# Antibody substitutions against a human SH3 domain

The surface this antibody Fv covers is a patch of aromatic and aliphatic side chains, interspersed with polar groups and exposed backbone. It belongs to an SH3 domain of human peripheral-type benzodiazepine receptor-associated protein 1.

Target sequence: LPVRIFVALFDYDPVSMSPNPDAGEEELPFREGQILKVFGDKDADGFYQGEGGGRTGYIPCNMVAEVAV

Starting design: VH: EVQLVQSGAEVKKPGASVKVSCKASGYSITDDLIHWVRQAPGQGLEWIGGILTIFGATKYRQKFQGRVTMTADTSTSTVYMELSSLRSEDTAVYYCARAIRDEGGTLPFGGFDVWGQGTLVTVSS VL: DVQVTQSPSSLSASVGDRVTITCRSSQSVSEILGYNLLSWYLHKPGKAPQLLIYEVSNRASGVPDRFSGSGSGTDFTLTISSLQPEDFATYYCMQNELPSATFGQGTKVEIK

Modelled complex:
Amino acid sequence: LPVRIFVALFDYDPVSMSPNPDAGEEELPFREGQILKVFGDKDADGFYQGEGGGRTGYIPCNMVAEVAV
Amino acid sequence: EVQLVQSGAEVKKPGASVKVSCKASGYSITDDLIHWVRQAPGQGLEWIGGILTIFGATKYRQKFQGRVTMTADTSTSTVYMELSSLRSEDTAVYYCARAIRDEGGTLPFGGFDVWGQGTLVTVSS
Amino acid sequence: DVQVTQSPSSLSASVGDRVTITCRSSQSVSEILGYNLLSWYLHKPGKAPQLLIYEVSNRASGVPDRFSGSGSGTDFTLTISSLQPEDFATYYCMQNELPSATFGQGTKVEIK
């Protein structure tokens, strides 16, 4: 899968913020301004798979923006 | 017809708080970036902050940090902005606005395409 | 914080005139993200602001052809090719640094 570089637009704590019940185990937490590596395209539910801070997980597309480099 | 409908005008004393509502009509707010902008008499437009409604994530202009709270109730398609410790210079028309979505692009939100009608808040002793 | 300055602050013009308004930002908005996220708004007393141009040069739905935007880096321009009676208003540029936004101070376009 192609690696894409994104930046976080907001702090995200899936445990406290996500409407999804499994978010704490599957979604990636991050801080505003953090650089994230995204693998491939977003899925049908609007999530990317990616990595940040040595962790992998699902990233909501509306919390991040791709860097055009 | 897509609209944002705001609550009515308010008159407040210095030191009080005001809470302005912004309700979607013609669609449901589920996953929008809603911004708040004000215009004081004789002044330009001033961005206050924004809220990503599905997650409740907020960003505020530094000068309002500590005095402003934005919240969303997606079950009623309504967002709120509360401004506390009011001063006379907070007298303004307050607007909510929806950020345009760039479908298919990598940019989640663009300019402000739908605006509420504005709410006059007057702070006077 | 980014500062956004419009020029001129006001102008007087006649119907049919070509009007140009400039917007200058203190920093290049898009260097980190690689996008120019500058938009233009029209604002009349007693009405909500109206989006005219987004992402520098894209006209919003329903906005007449006489409105156009251009620019890059820190310098942007709104052009009204032939001013109409309904165009007398205050115009604002807005620089979006997702999710934050900064408006210019406004340009009032008045009838001569």
């Amino acid at each position: 899968l192609p690696v894409r570089i994104f930046v976080a637009l907001f702090d995200y704590d899936p445990v406290s913020m996500s409407p999804n019940p499994d978010a704490g185990e599957e979604e990636l937490p991050f801080r505003e301004g953090q650089i994230l590596k995204v693998f491939g395209d977003k899925d049908a539910d609007g999530f990317y798979q990616g990595e940040g801070g040595g962790r992998t997980g699902y990233i909501p597309c509306n919390m991040v923006a791709e860097v055009a480099v | 017809e897509v609209q944002l409908v705001q609550s009515g005008a308010e008159v407040k004393k210095p030191g009080a708080s005001v809470k302005v509502s912004c309700k979607a009509s013609g669609y449901s707010i589920t996953d929008d970036l809603i911004h708040w902008v004000r215009q004081a008499p004789g002044q330009g437009l001033e961005w206050i902050g924004g809220i990503l409604t599905i997650f409740g994530a907020t960003k505020y202009r530094q000068k309002f940090q500590g005095r402003v709270t934005m919240t969303a109730d997606t079950s009623t398609s309504t967002v709120y902005m509360e401004l506390s410790s009011l001063r006379s210079e907070d007298t303004a028309v307050y607007y909510c606005a929806r950020a345009i979505r760039d479908e298919g692009g990598t940019l989640p939100f663009g300019g402000f395409d739908v605006w509420g009608q504005g709410t006059l808040v007057t702070v006077s002793s | 914080d980014v500062q956004v300055t419009q020029s001129p602050s006001s102008l007087s013009a006649s119907v049919g005139d070509r009007v140009t308004i400039t917007c200058r930002s203190s920093q290049s908005v898009s260097e980190i993200l690689g996008y120019n996220l500058l938009s233009w708004y029209l604002h009349k007393p007693g009405k909500a602001p109206q989006l005219l141009i987004y992402e520098v040069s894209n006209r919003a739905s329903g906005v007449p052809d006489r409105f156009s935007g251009s620019g890059s880096g820190t310098d942007f321009t709104l052009t009204i090719s032939s001013l109409q009676p309904e165009d007398f208003a205050t115009y604002y540029c807005m620089q979006n640094e997702l999710p934050s936004a900064t408006f210019g101070q406004g340009t009032k376009v008045e009838i001569k």

Antibody residues are marked HC (heavy chain) or LC (light chain) and numbered sequentially along each chain. Each round is compared with the parent, the best design up to that point. All structures and binding effects here are computed, and would need experiments to confirm them.

## HC F109G

What happens when HC Phe109, in CDR-H3, becomes glycine?

The result is a predicted loss. The phenyl ring rests against target Asn62, whereas glycine makes no lasting contact. Other loop residues find new partners, but these apparently cannot replace the ring.

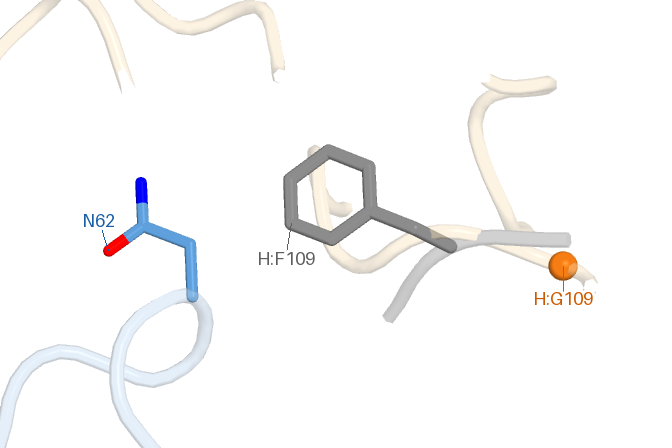
HC F109G is shown beside target Asn62, with the old side chain gray, the new one orange and the target blue. These views use one predicted model apiece and draw its polar contacts as dashes; the text follows the consensus of the predictions, so the two can differ.

## HC F109W

How does tryptophan fare at the same position?

It brings a predicted gain and is carried forward. HC Trp109 still lies against target Asn62 and adds a hydrogen bond to its backbone. The indole probably helps by combining a broad ring with an NH donor, which phenylalanine lacks.

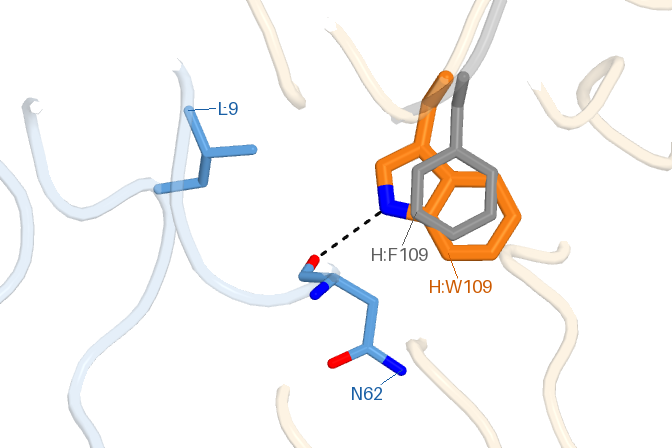
HC F109W appears with target Leu9 and Asn62.

## HC I100L

Does exchanging HC Ile100 for leucine in CDR-H3 matter?

Predicted binding is essentially unchanged, and the parent stays. Neither isomer holds a contact with the target, and new contacts elsewhere make no evident difference.

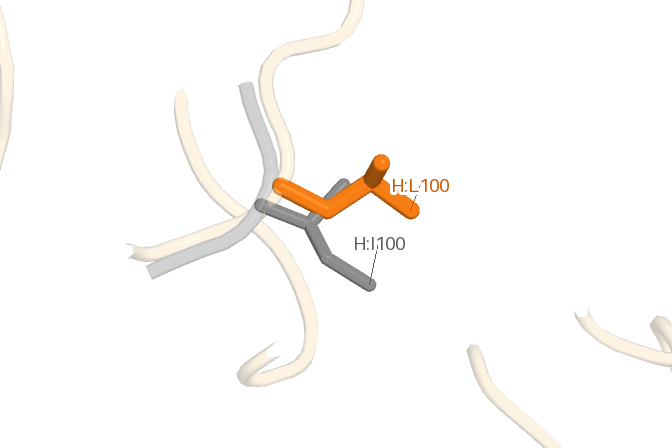
HC I100L has no target residue near enough to draw.

## LC Y35I

What follows when isoleucine replaces LC Tyr35 in CDR-L1?

A predicted loss follows. Tyrosine hydrogen-bonds to the backbone of target Glu66 and leans on target Ala68. Isoleucine, shorter and without a hydroxyl, does neither. The hydrogen bond from HC Trp109 to target Asn62 also disappears.

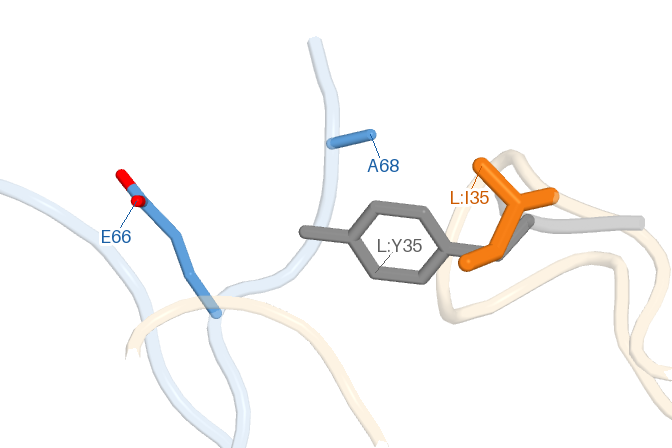
LC Y35I is drawn with target Glu66 and Ala68.

## LC P99V

How does valine compare with LC Pro99 in CDR-L3?

The two are predicted to bind about equally, so proline remains. Both small nonpolar residues sit against target Leu9 and Phe10. Elsewhere, HC Arg101 gains hydrogen bonds to the target backbone while HC Phe55 loses some packing.

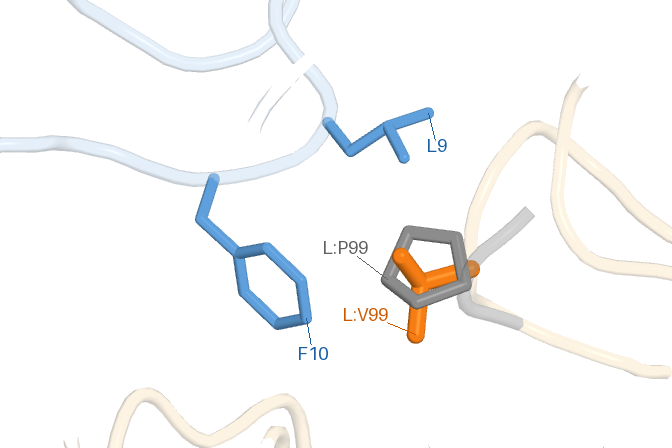
LC P99V is seen next to target Leu9 and Phe10.

## HC K59M

What does methionine do in place of HC Lys59 in CDR-H2?

It produces a predicted loss. Lysine both lies against target Glu32 and forms a salt bridge with it. Methionine preserves the packing but has no charge, which plausibly accounts for the cost in this parent.

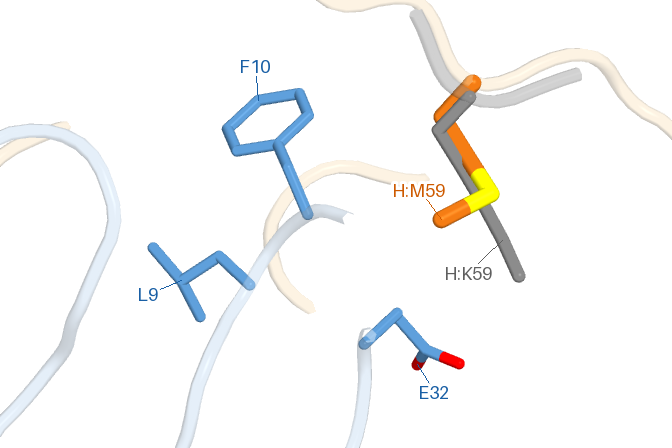
HC K59M is shown with target Leu9, Phe10 and Glu32.

## HC A57W

What if HC Ala57, also in CDR-H2, becomes tryptophan?

The predicted loss is large. Alanine's methyl group nestles against target Phe10 and Met63, while the tryptophan variant cannot be placed reliably on the target. The likeliest reading is that this spot has too little room for an indole.

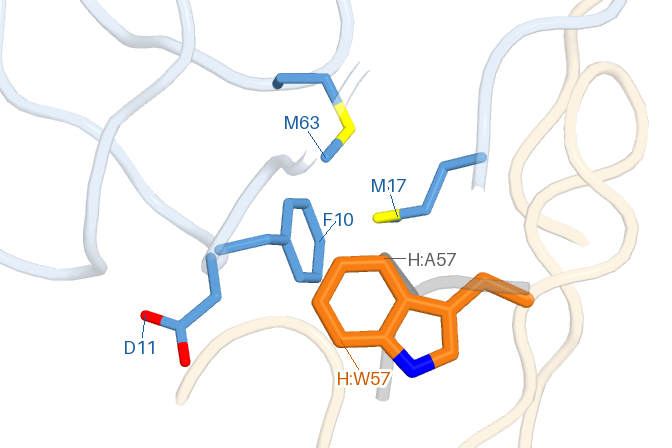
HC A57W appears among target Phe10, Asp11, Met17 and Met63.

## LC I32L and LC P99V

What comes of pairing leucine at LC Ile32, in CDR-L1, with valine at LC Pro99?

Together they give a predicted gain, and both enter the parent. LC Val99 covers target Leu9 and Phe10 as proline does, while LC residue 32 trades a glancing contact with target Val67 for one with target Val69. Since LC P99V alone is neutral in the same parent, the benefit seems to come from LC I32L or from the combination. The contacts do not reveal how.

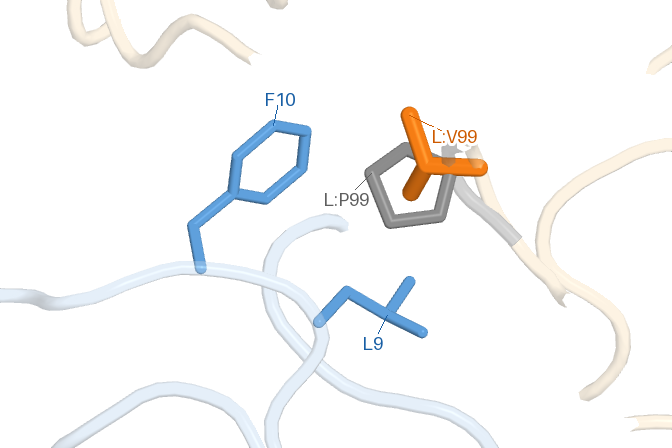
LC P99V is pictured with target Leu9 and Phe10.

## HC K59M in the new parent

How does methionine at HC Lys59 behave with those light-chain substitutions present?

This time the prediction scarcely moves, and lysine is retained. The salt bridge to target Glu32 again vanishes while the packing persists. HC Trp109 now reaches target Leu9 and LC Leu98 reaches target Val7, which may compensate, although HC Phe55 loses contacts. The value of the salt bridge appears to depend on its surroundings.

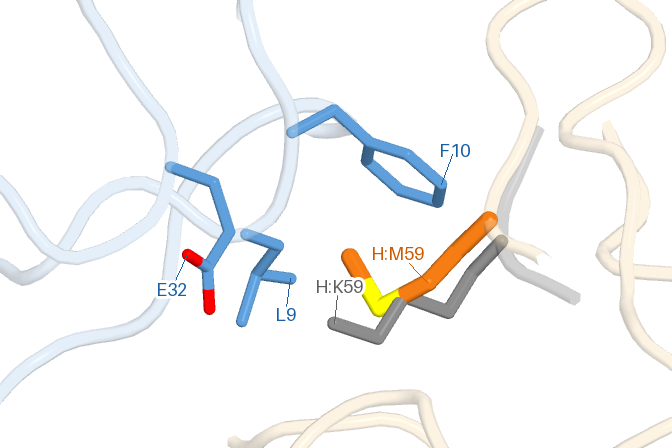
Target Leu9, Phe10 and Glu32 are drawn around HC K59M.

## LC Y35K

What is the effect of lysine at LC Tyr35?

The design takes a predicted loss. Lysine keeps neither tyrosine's hydrogen bond to target Glu66 nor its packing against target Glu66 and Ala68. Nearby, LC Leu33 loses its main-chain hydrogen bond with target Ala68. A flexible donor seems a poor substitute for a hydroxyl held on a rigid ring.

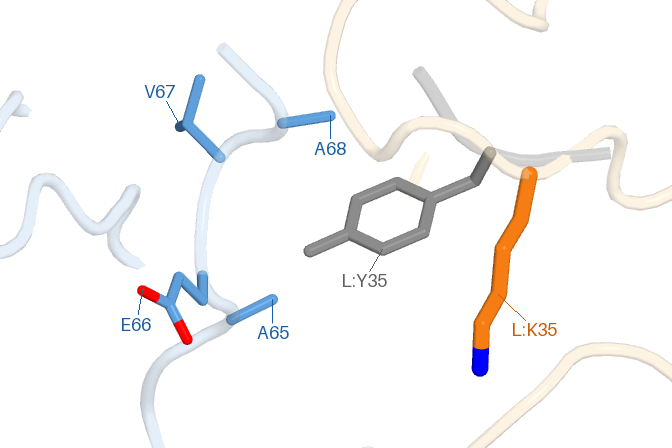
LC Y35K is shown alongside target Ala65, Glu66, Val67 and Ala68.

## HC G105P

How does CDR-H3 respond to proline at HC Gly105?

This substitution is a predicted loss. Glycine grazes target Lys42, Tyr48 and Cys61, whereas proline holds no contact, and neighbouring HC Gly104 loses its backbone hydrogen bond to target Lys42. Proline restricts backbone angles and may force a less suitable loop shape.

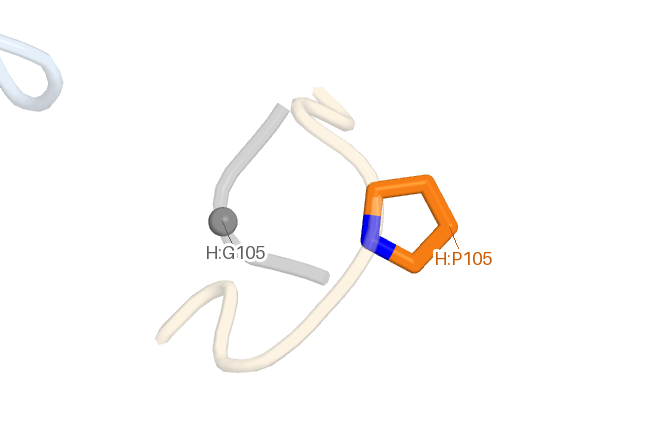
HC G105P is shown with the old binder laid onto the new pose and no target residue close enough to draw.

## LC E31N

What happens if LC Glu31 in CDR-L1 becomes asparagine?

A predicted gain results, and the substitution is kept. Neither residue steadily touches the target, so contacts offer no explanation. Removing a negative charge might ease repulsion from this acidic domain.

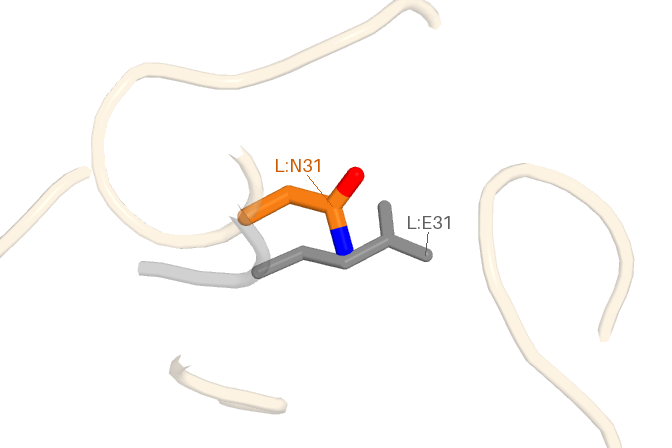
LC E31N appears with no target residue in drawing range.

## HC G105T and LC L98V

How do threonine at HC Gly105 and valine at LC Leu98, in CDR-L3, fare together?

The pair incurs a large predicted loss. Threonine gives up glycine's light contacts, while valine still meets target Leu9. HC Phe55 also loses its hold on target Met17, Ser18 and Pro19. The proline round casts suspicion on replacing the glycine, but neither substitution is tested alone.

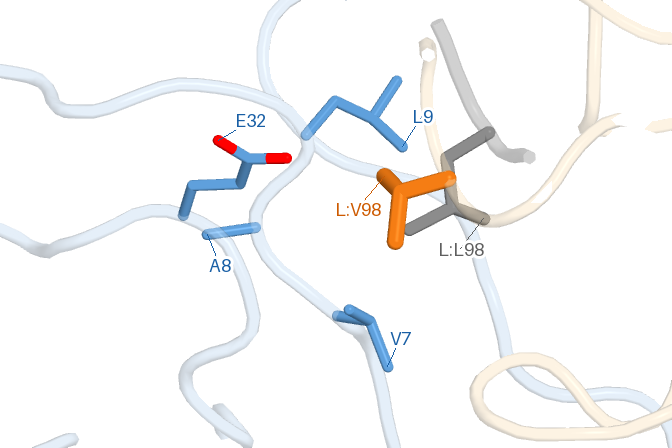
LC L98V is drawn with target Val7, Ala8, Leu9 and Glu32.

## HC L107M and LC Y35V

What about methionine at HC Leu107, in CDR-H3, with valine at LC Tyr35?

Predicted binding stays about level, and neither is adopted. Where leucine only brushes target Ala65, methionine settles against it and target Leu9. Valine forfeits tyrosine's contacts with target Glu66 and Ala68, while HC Glu103 gains a salt bridge to target Lys42. Given the other replacements of LC Tyr35, better CDR-H3 contacts may be offsetting a cost.

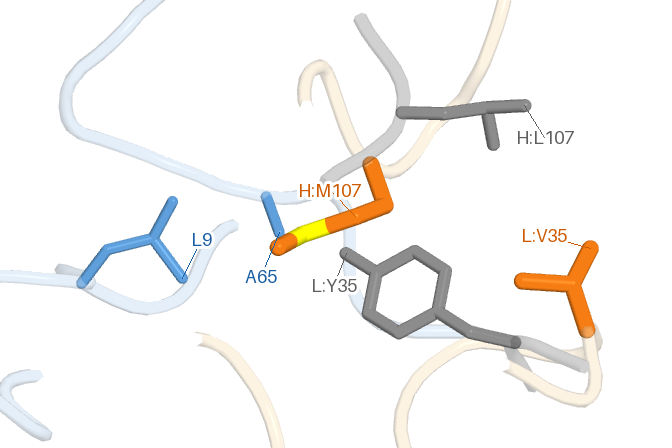
LC Y35V and HC L107M appear with target Leu9 and Ala65, the old binder laid onto the new pose.

## LC L32K

What does lysine do in place of LC Leu32?

It probably amounts to a predicted loss, and the parent stands. The faint contact with target Val69 disappears, as do some HC Phe55 packing and the hydrogen bond from HC Trp109. A nonpolar side chain may better suit this valine-rich end of the target.

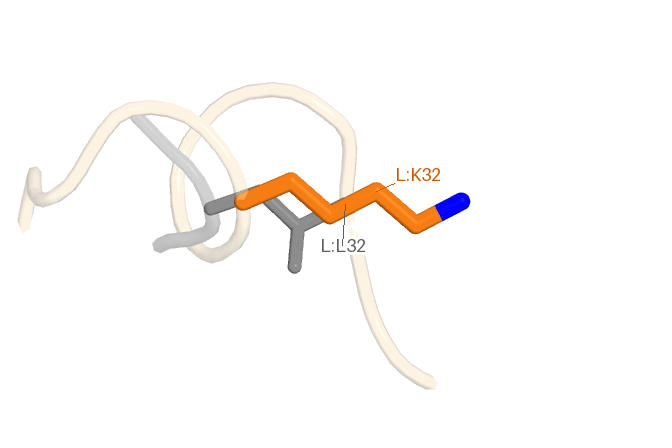
LC L32K has no target residue close enough to show.

## The resulting design

The best design overall is: VH: EVQLVQSGAEVKKPGASVKVSCKASGYSITDDLIHWVRQAPGQGLEWIGGILTIFGATKYRQKFQGRVTMTADTSTSTVYMELSSLRSEDTAVYYCARAIRDEGGTLPWGGFDVWGQGTLVTVSS VL: DVQVTQSPSSLSASVGDRVTITCRSSQSVSNLLGYNLLSWYLHKPGKAPQLLIYEVSNRASGVPDRFSGSGSGTDFTLTISSLQPEDFATYYCMQNELVSATFGQGTKVEIK

It carries HC F109W with LC E31N, I32L and P99V, for a large predicted gain over the start.

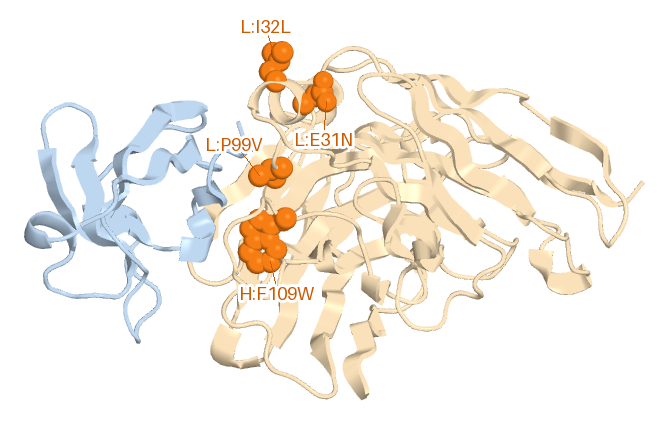
The whole complex shows the target in pale blue and the binder in pale orange, with side chains that differ from the start as orange spheres.

## What does this target want from a binder?

The predictions favor nonpolar cover for target Leu9, Phe10 and Met63, supplied by HC Leu52, a small residue at HC 57, LC Leu98, and valine or proline at LC 99. HC Phe55, never varied, extends that cover toward target Tyr12, Met17 and Pro19.

They also favor aromatic side chains that hydrogen-bond to the target backbone: HC Trp109 at target Asn62 and LC Tyr35 at target Glu66. Main-chain hydrogen bonds from HC Gly104, HC Thr106 and LC Leu33 add to the modelled interface. Lysine at HC 59 pairs with target Glu32, though its advantage varies with the parent. At the edge, asparagine is preferred to glutamate at LC 31, and leucine probably to lysine at LC 32.

The predictions argue against great bulk at HC 57, removing the ring at HC 109 or LC 35, and replacing the flexible glycine at HC 105.